# Tuning an antibody against a WYL domain-containing protein

The target is a WYL domain-containing protein from Shouchella.

Target sequence: MMIRLLNRAATEQGRVELIYEAKNKKLTQREVTVYTVTETHVFCYCHLKNAYRAFALDHILSCAWLTNKRGNRSLIG

Starting antibody Fv, with heavy (HC) and light (LC) chains each numbered sequentially: VH: QVQLQESGPGLVKPSETLSLTCTVSGGLKYFLFYSWIRQPPGKGLEWIGYIFGLGITEYNPSLKSRVTISVDTAKNQFSLNLNSVTAADTAVYYCARMDYRESDYDGDALSIEVWGQGTPVTVSS VL: DIVMTQSPLSLPVTPGEPASMSCRSSQSLLDSDGDTYLDWYLQKPGQSPQLLIYLASNLASGVSDRFSGSGSGTNFTLKISRVEAEDVGVYYCMQILELPYTFGPGTKVDIK

All structures and binding effects here are computed predictions, not measurements.

## Candidate 1

In the starting design, our current lead, HC Glu102 in CDR-H3 rests against target Lys23, and LC Asp31 in CDR-L1 grazes target Lys49. Do HC Glu102 to Leu and LC Asp31 to Ser leave predicted affinity intact?

Result: No, it drops, and neither substitution is kept. No reliable pose emerges. Removing two negative charges near lysines may weaken the attraction.

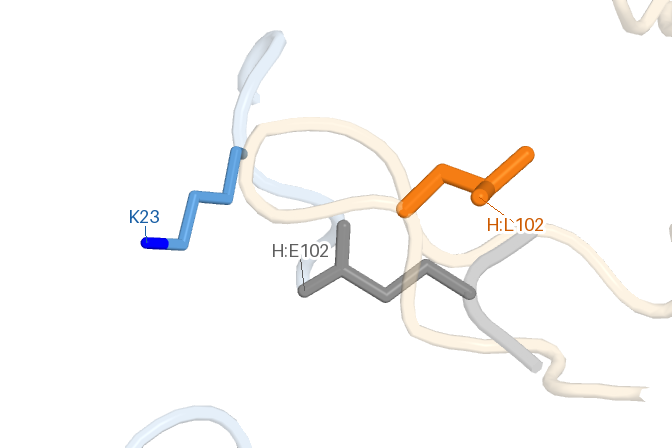
HC Glu102 to Leu beside target Lys23, with the old side chain gray, the new one orange and target residues blue. The close-ups each come from a single predicted structure, whose polar contacts are dashed; the text follows the consensus of the predictions, so the two can differ.

## Candidate 2

HC Ala109 in CDR-H3 has no lasting target contact, and LC Tyr37 in CDR-L1 skims target Lys49. Is it correct to say that HC Ala109 to Ile with LC Tyr37 to Leu outperforms the current lead?

Result: Correct; predicted binding improves greatly, and this becomes the current lead. HC Ile109 packs against target Arg53, which LC Leu37 brushes and LC Asp31 now pairs with. HC Asp104 gains a backbone hydrogen bond with target Lys23, and HC Asp108 bonds to target His41. HC Gly107 loses its bond to target Arg53, and LC Asp33 its packing against target Lys49. Together, the substitutions may seat CDR-H3 better around the arginine.

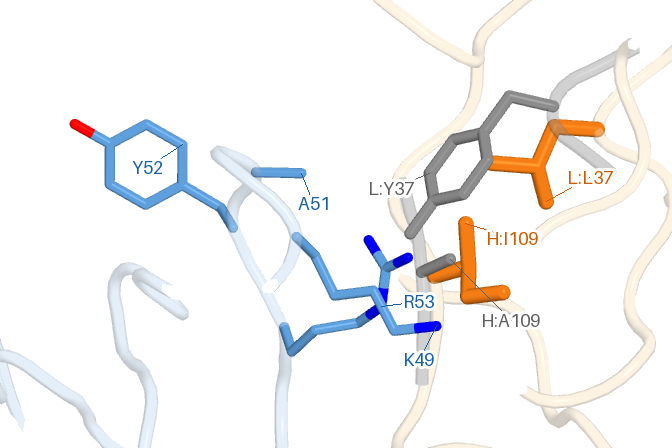
LC Tyr37 to Leu and HC Ala109 to Ile near target Lys49, Tyr52 and Arg53.

## Candidate 3

In CDR-H3, HC Tyr105 lightly touches target Ala22, Asn24 and Arg30. HC Asp108 hydrogen-bonds to target His41 and meets target Ala54 through packing and a backbone bond. Is HC Tyr105 to Trp with HC Asp108 to Ile an upgrade?

Result: No, a large predicted downgrade, so the lead stands. The pose becomes uncertain. Isoleucine cannot supply aspartate's side-chain hydrogen bond, though the bulkier tryptophan could also contribute.

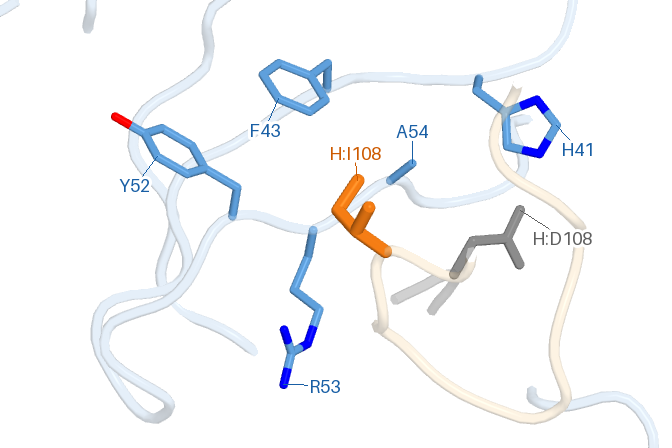
HC Asp108 to Ile near target His41, Phe43 and Ala54.

## Candidate 4

HC Phe31 in CDR-H1 lies against target Thr38 and Phe43, with a backbone hydrogen bond to target Tyr35. HC Asp104 in CDR-H3 bonds backbone to backbone with target Lys23 and Asn24. Do HC Phe31 to Met and HC Asp104 to Glu preserve predicted affinity?

Result: It actually increases, making this the current lead. The backbone bonds all survive, and HC Met31 keeps the target Phe43 contact while leaving Thr38. These contacts do not explain the gain.

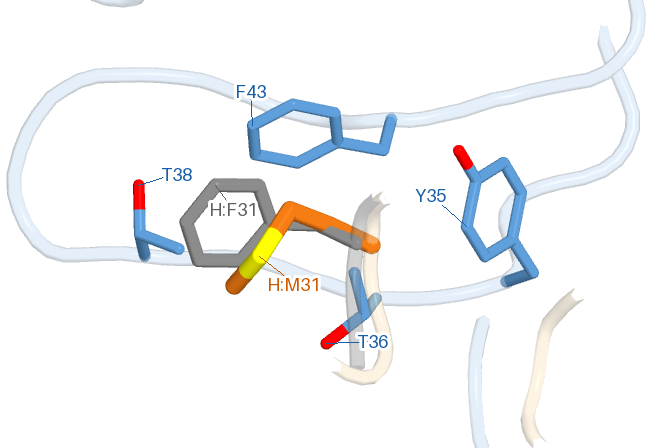
HC Phe31 to Met among target Tyr35, Thr38 and Phe43.

## Candidate 5

HC Asp108 still holds target His41 and Ala54, while LC Ser32 in CDR-L1 hydrogen-bonds to target Lys49. Does HC Asp108 to Gly with LC Ser32 to Ala outperform the current lead?

Result: No, it is predicted to underperform badly and is dropped. HC Gly108 retains only the backbone bond, and LC Ala32 loses steady contact. HC Asp106 gains a salt bridge to target Lys49, apparently too little to offset two lost hydrogen bonds and a floppier loop.

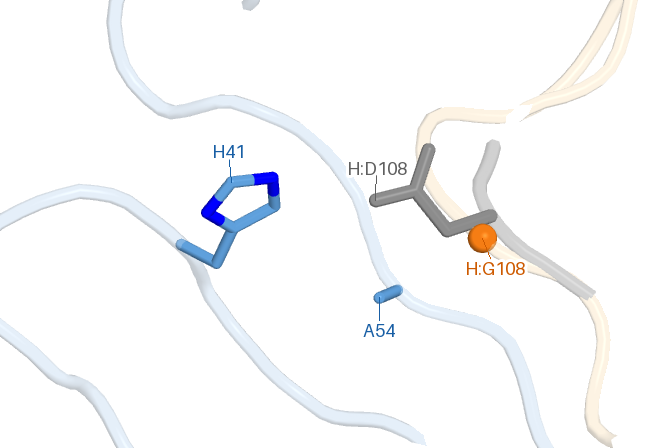
HC Asp108 to Gly beside target His41 and Ala54.

## Candidate 6

HC Tyr30 in CDR-H1 leans on target Thr36, and HC Tyr105 on target Asn24. Is HC Tyr30 to Asn with HC Tyr105 to Asn an upgrade?

Result: No, more of a predicted sidegrade, and it is not adopted. HC Asn30 only brushes target Tyr35 and Thr36, HC Asn105 hydrogen-bonds to target Asn24, and HC Asp106 reaches target Lys49. Polar contacts may compensate for lost packing, so neither ring seems essential.

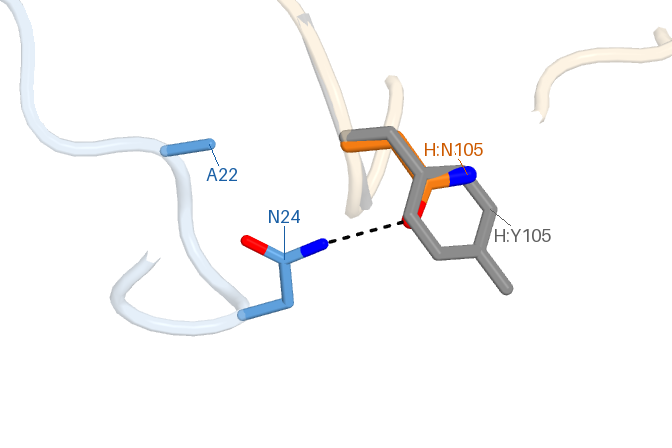
HC Tyr105 to Asn near target Ala22 and Asn24.

## Candidate 7

HC Phe33 in CDR-H1 packs against target Tyr52, and HC Ser103 in CDR-H3 grazes target Lys23. Do HC Phe33 to Tyr and HC Ser103 to Asp leave predicted affinity intact?

Result: No, it falls steeply, and the lead stays. HC Tyr33 adds a hydrogen bond to the backbone of target Tyr52, and HC Asp103 skims target Asn24. The pose shifts: HC Tyr30, Met31 and Phe52 leave target Thr36, Phe43 and Tyr35 respectively, and HC Tyr30 and Phe52 move onto target Phe43. Accommodating the hydroxyl or the charge may displace a better arrangement.

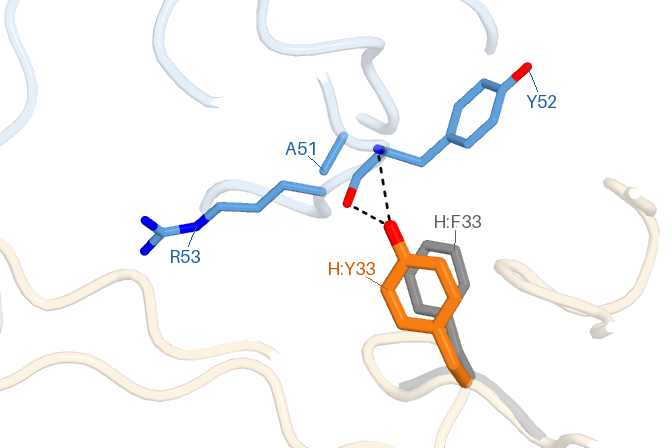
HC Phe33 to Tyr near target Tyr52 and Arg53, with the old binder laid onto the new pose.

## Candidate 8

HC Ser103 grazes target Lys23, while HC Gly107 in CDR-H3 lies just within reach of target Tyr20, Arg30, Arg53, Ala54 and Phe55. Can we say that HC Ser103 to Ala with HC Gly107 to Tyr beats the current lead?

Result: No, its predicted binding is far weaker, so it is discarded. HC Ala103 changes little, while HC Tyr107 packs extensively and hydrogen-bonds to target Thr28. HC Asp106 gains target Lys49 but stops packing against Arg53, and the bonds from HC Glu104 to target Lys23 and LC Ser32 to target Lys49 disappear. The large ring probably pushes its neighbours out of place.

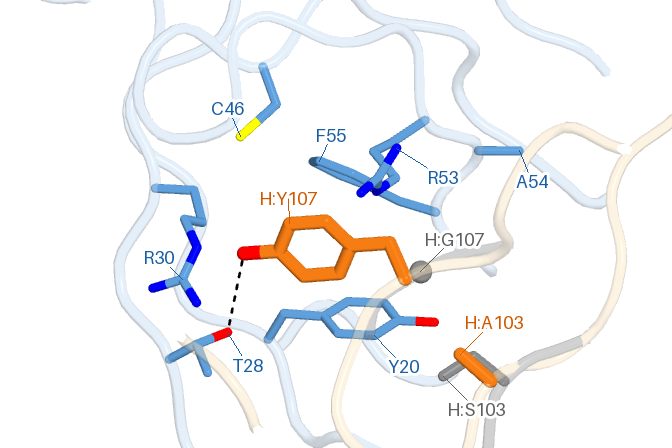
HC Gly107 to Tyr and HC Ser103 to Ala, with target Tyr20, Thr28, Arg30, Arg53 and Phe55.

## Candidate 9

HC Ile56 in CDR-H2 contacts target Ile76. HC Asp106 in CDR-H3 forms salt bridges with target Arg30 and Arg53. Is HC Ile56 to Val with HC Asp106 to Leu an upgrade?

Result: No, a major predicted downgrade, and neither is kept. HC Val56 merely brushes target Tyr52. HC Leu106 lies against both arginines, and LC Asp31 adds packing against target Lys49. Leucine cannot balance the arginines' charge, a likely cost alongside the lost hydrophobic contact.

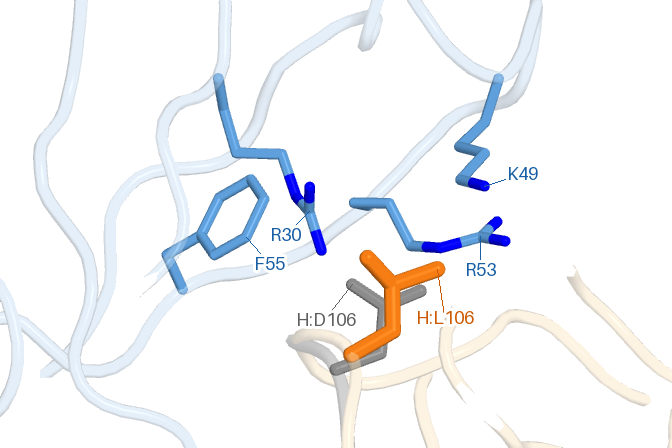
HC Asp106 to Leu near target Arg30 and Arg53.

## Candidate 10

HC Tyr100 in CDR-H3 hydrogen-bonds to target Tyr35 and nestles against Phe43, Arg53 and Ala54. HC Tyr105 rests on target Asn24. Does predicted affinity survive HC Tyr100 to Arg and HC Tyr105 to Asp?

Result: No, it drops sharply, leaving the lead unchanged. HC Asp105 forms salt bridges with target Arg30 and Arg53, but HC Arg100 puts a positive charge beside that same Arg53. The pose shifts, and HC Glu104 loses its bond to target Lys23. Repulsion and the missing ring plausibly outweigh the new bridges.

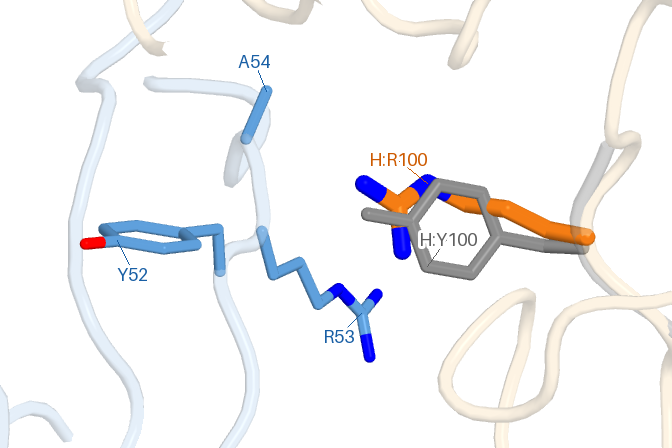
HC Tyr100 to Arg near target Tyr52, Arg53 and Ala54, with the old binder laid onto the new pose.

## Candidate 11

HC Glu58 in CDR-H2 makes no persistent target contact, and HC Gly107 sits close to target Tyr20 and Phe55. Does HC Glu58 to Leu with HC Gly107 to Gln outperform the current lead?

Result: No, it is predicted to fall far short and is set aside. No dependable pose is found. Glutamine, like tyrosine, may be too large at HC position 107, although losing the glutamate could matter too.

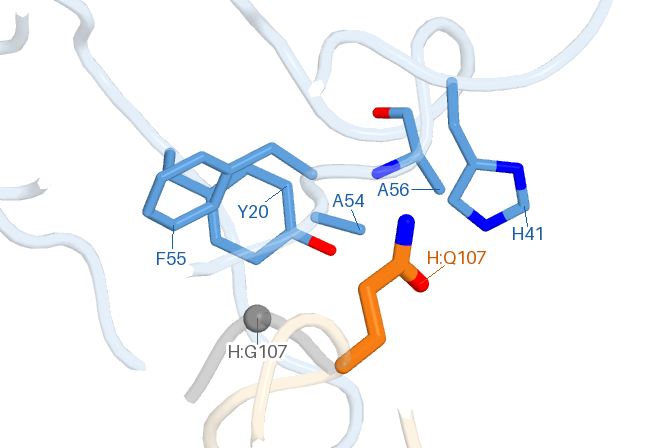
HC Gly107 to Gln near target Tyr20, Ala54 and Phe55, with the variant laid onto the earlier design's pose.

## Candidate 12

HC Phe52 in CDR-H2 packs against target Tyr35 and Tyr52, while HC Gly107 touches its surroundings only lightly. Is HC Phe52 to Tyr with HC Gly107 to Ala an upgrade?

Result: No, a predicted sidegrade, so the lead holds. HC Tyr52 keeps both contacts and hydrogen-bonds to target Thr36. HC Ala107 fits against target Tyr20, Arg53 and Phe55. There seems to be room for a methyl group, though the added contacts bring no clear benefit.

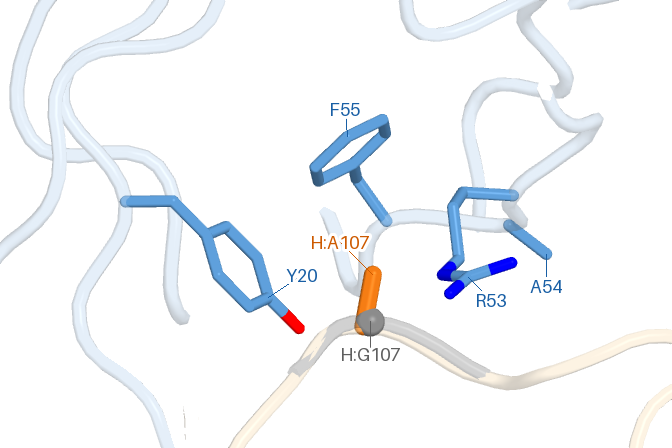
HC Gly107 to Ala among target Tyr20, Arg53 and Phe55.

## Candidate 13

HC Phe52 meets the two target tyrosines, and HC Asp106 bridges target Arg30 and Arg53. Do HC Phe52 to Leu and HC Asp106 to Trp leave predicted affinity intact?

Result: No, it plunges, and both are dropped. The complex cannot be modelled with confidence. A bulky, neutral ring replacing the charge between two arginines is the likelier cause, though the pair is not separated.

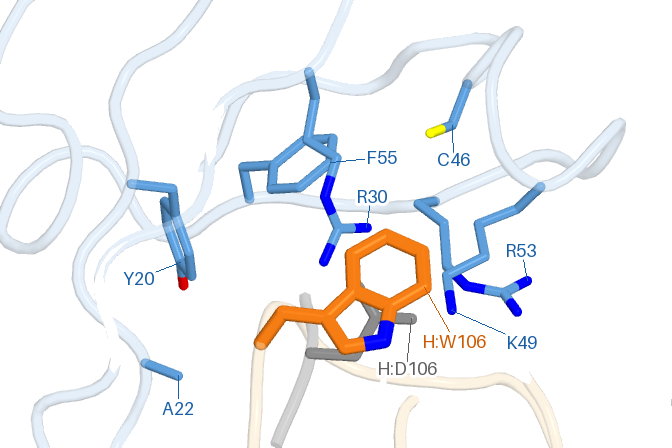
HC Asp106 to Trp near target Arg30, Lys49 and Arg53.

## Candidate 14

HC Tyr100 combines packing with a hydrogen bond to target Tyr35, and HC Glu102 forms a salt bridge with target Lys23. Is it correct that HC Tyr100 to Trp with HC Glu102 to Ser outperforms the current lead?

Result: Incorrect; it is predicted to underperform and is not retained. HC Trp100 extends its packing to target Tyr52 but loses the hydrogen bond. HC Ser102 trades the salt bridge for a hydrogen bond. Either polar loss could explain the decline.

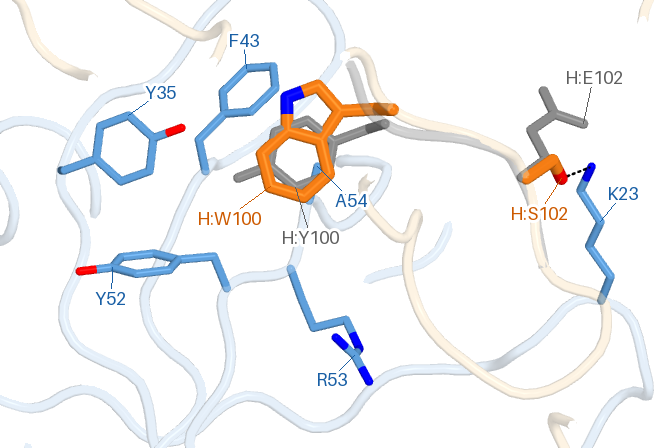
HC Tyr100 to Trp and HC Glu102 to Ser, with target Lys23, Tyr35, Phe43 and Tyr52.

## Candidate 15

HC Phe52 spans target Tyr35 and Tyr52, while LC Asp33 in CDR-L1 pairs with target Arg30 and Lys49. Is HC Phe52 to Val with LC Asp33 to Glu an upgrade?

Result: No, predicted binding is about level, and the lead remains. HC Val52 keeps only target Tyr35. LC Glu33 gives up target Arg30 but both packs and pairs with Lys49. Preserving hydrophobicity at one site and charge at the other may be enough.

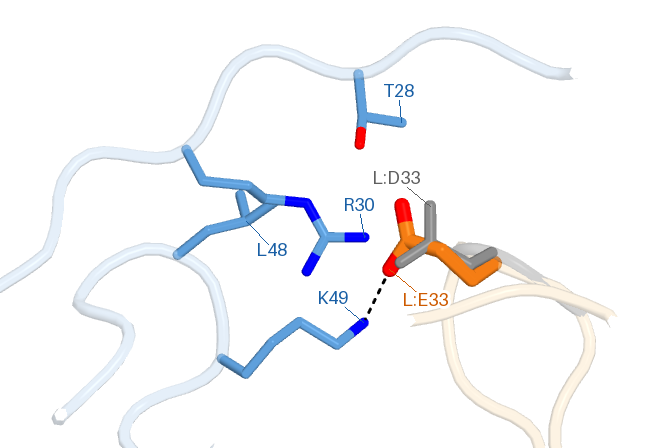
LC Asp33 to Glu near target Arg30 and Lys49.

## Candidate 16

HC Glu104 bonds through its backbone to target Lys23 and Asn24, and HC Asp106 engages target Arg30 and Arg53. Is predicted affinity intact after HC Glu104 to Lys and HC Asp106 to Gly?

Result: No, it falls heavily, and neither is carried forward. HC Lys104 keeps the backbone bonds, but HC Gly106 only grazes target Tyr20, Ala22 and Arg30. Losing both salt bridges while adding positive charge probably suits this basic surface poorly.

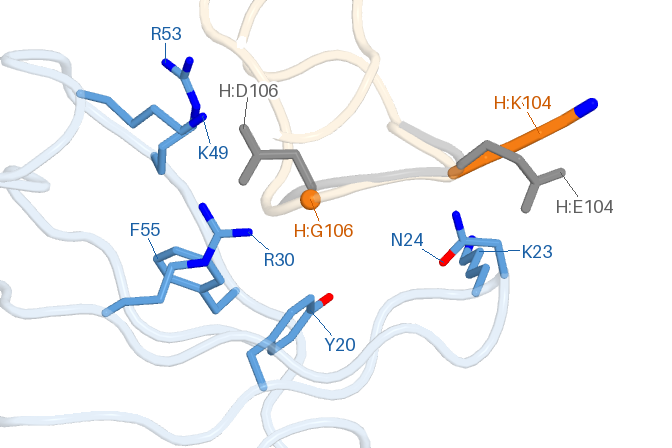
HC Asp106 to Gly and HC Glu104 to Lys, with target Lys23, Asn24, Arg30 and Arg53.

## Candidate 17

HC Glu102 pairs with target Lys23, and HC Asp106 with the two target arginines. Does HC Glu102 to Arg with HC Asp106 to Tyr surpass the current lead?

Result: No, it trails far behind in predicted binding and is discarded. HC Arg102 finds no steady partner, and HC Glu104 loses its bond to target Asn24. HC Tyr106 lies against target Ala22, Thr28 and Arg30 and hydrogen-bonds to Lys26. These contacts apparently cannot replace the lost charge pairs.

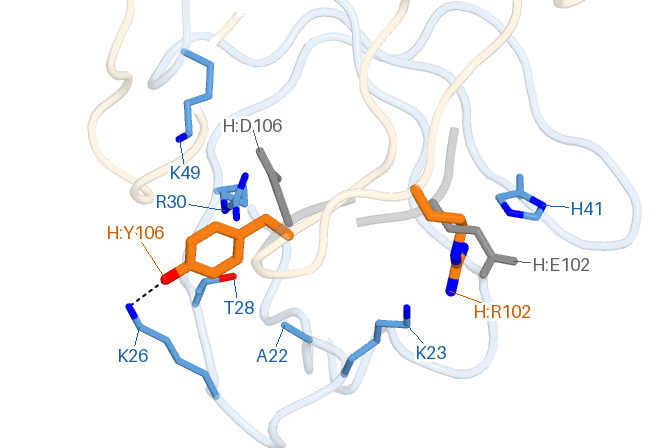
HC Asp106 to Tyr and HC Glu102 to Arg, with target Lys23, Lys26, Thr28 and Arg30.

## Candidate 18

HC Tyr100 hydrogen-bonds to target Tyr35, and LC Asp31 forms a salt bridge with target Lys49. Is HC Tyr100 to Trp with LC Asp31 to Gln an upgrade?

Result: No, a predicted downgrade, so the lead is unchanged. HC Trp100 again swaps the hydrogen bond for wider packing. LC Gln31 rests on target Lys49 and bonds to Arg53, while LC Ser32 loses its bond to that lysine. Two similar declines with tryptophan suggest the tyrosine hydroxyl matters, but both candidates also remove a salt bridge.

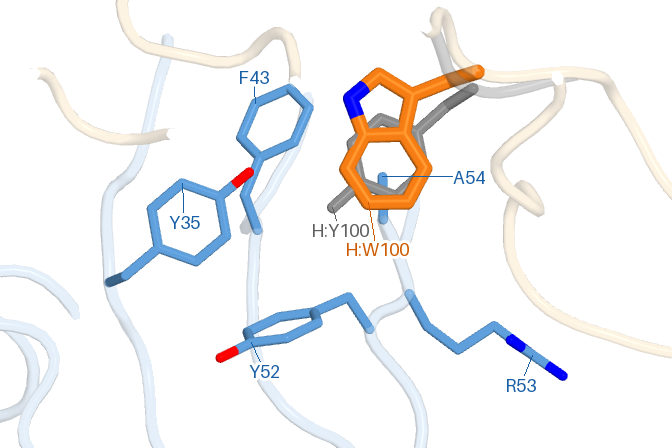
HC Tyr100 to Trp among target Tyr35, Phe43, Tyr52 and Arg53.

## What this target wants

The best design is candidate 4, carrying HC Phe31 to Met, HC Asp104 to Glu, HC Ala109 to Ile and LC Tyr37 to Leu. It has a confidently modelled interface and is predicted to bind far better than the start.

Final sequences: VH: QVQLQESGPGLVKPSETLSLTCTVSGGLKYMLFYSWIRQPPGKGLEWIGYIFGLGITEYNPSLKSRVTISVDTAKNQFSLNLNSVTAADTAVYYCARMDYRESEYDGDILSIEVWGQGTPVTVSS VL: DIVMTQSPLSLPVTPGEPASMSCRSSQSLLDSDGDTLLDWYLQKPGQSPQLLIYLASNLASGVSDRFSGSGSGTNFTLKISRVEAEDVGVYYCMQILELPYTFGPGTKVDIK

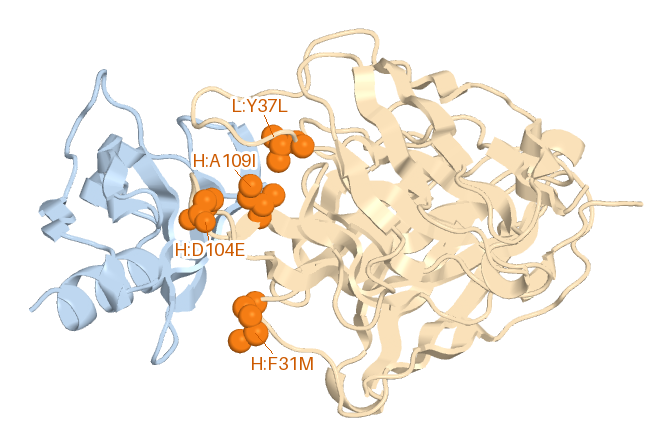
The whole final complex, with the target pale blue, the binder pale orange and side chains that differ from the start as orange spheres.

Because substitutions come in pairs, preferences at single positions are inferences. The predictions favor acidic side chains facing the target's basic ones: HC Asp106 at target Arg30 and Arg53, HC Glu102 at target Lys23, and LC Asp31 and Asp33 around target Lys49. Every candidate replacing HC Asp106 fares far worse. So do both that replace HC Asp108, the partner of target His41 and Ala54.

They also favor hydrophobic packing from HC Ile109 on target Arg53, alongside LC Leu37, and from HC Met31, Phe33 and Phe52 on the patch of target Tyr35, Phe43 and Tyr52. Tyrosine suits HC position 100, where it both packs and hydrogen-bonds. HC Glu104 holds target Lys23 and Asn24 through its backbone, and HC position 107 should stay as small as glycine or alanine. HC positions 30, 52 and 105 appear more forgiving.

The predictions disfavor added positive charge in CDR-H3, large side chains at HC position 107, and extra packing bought at the cost of established polar contacts.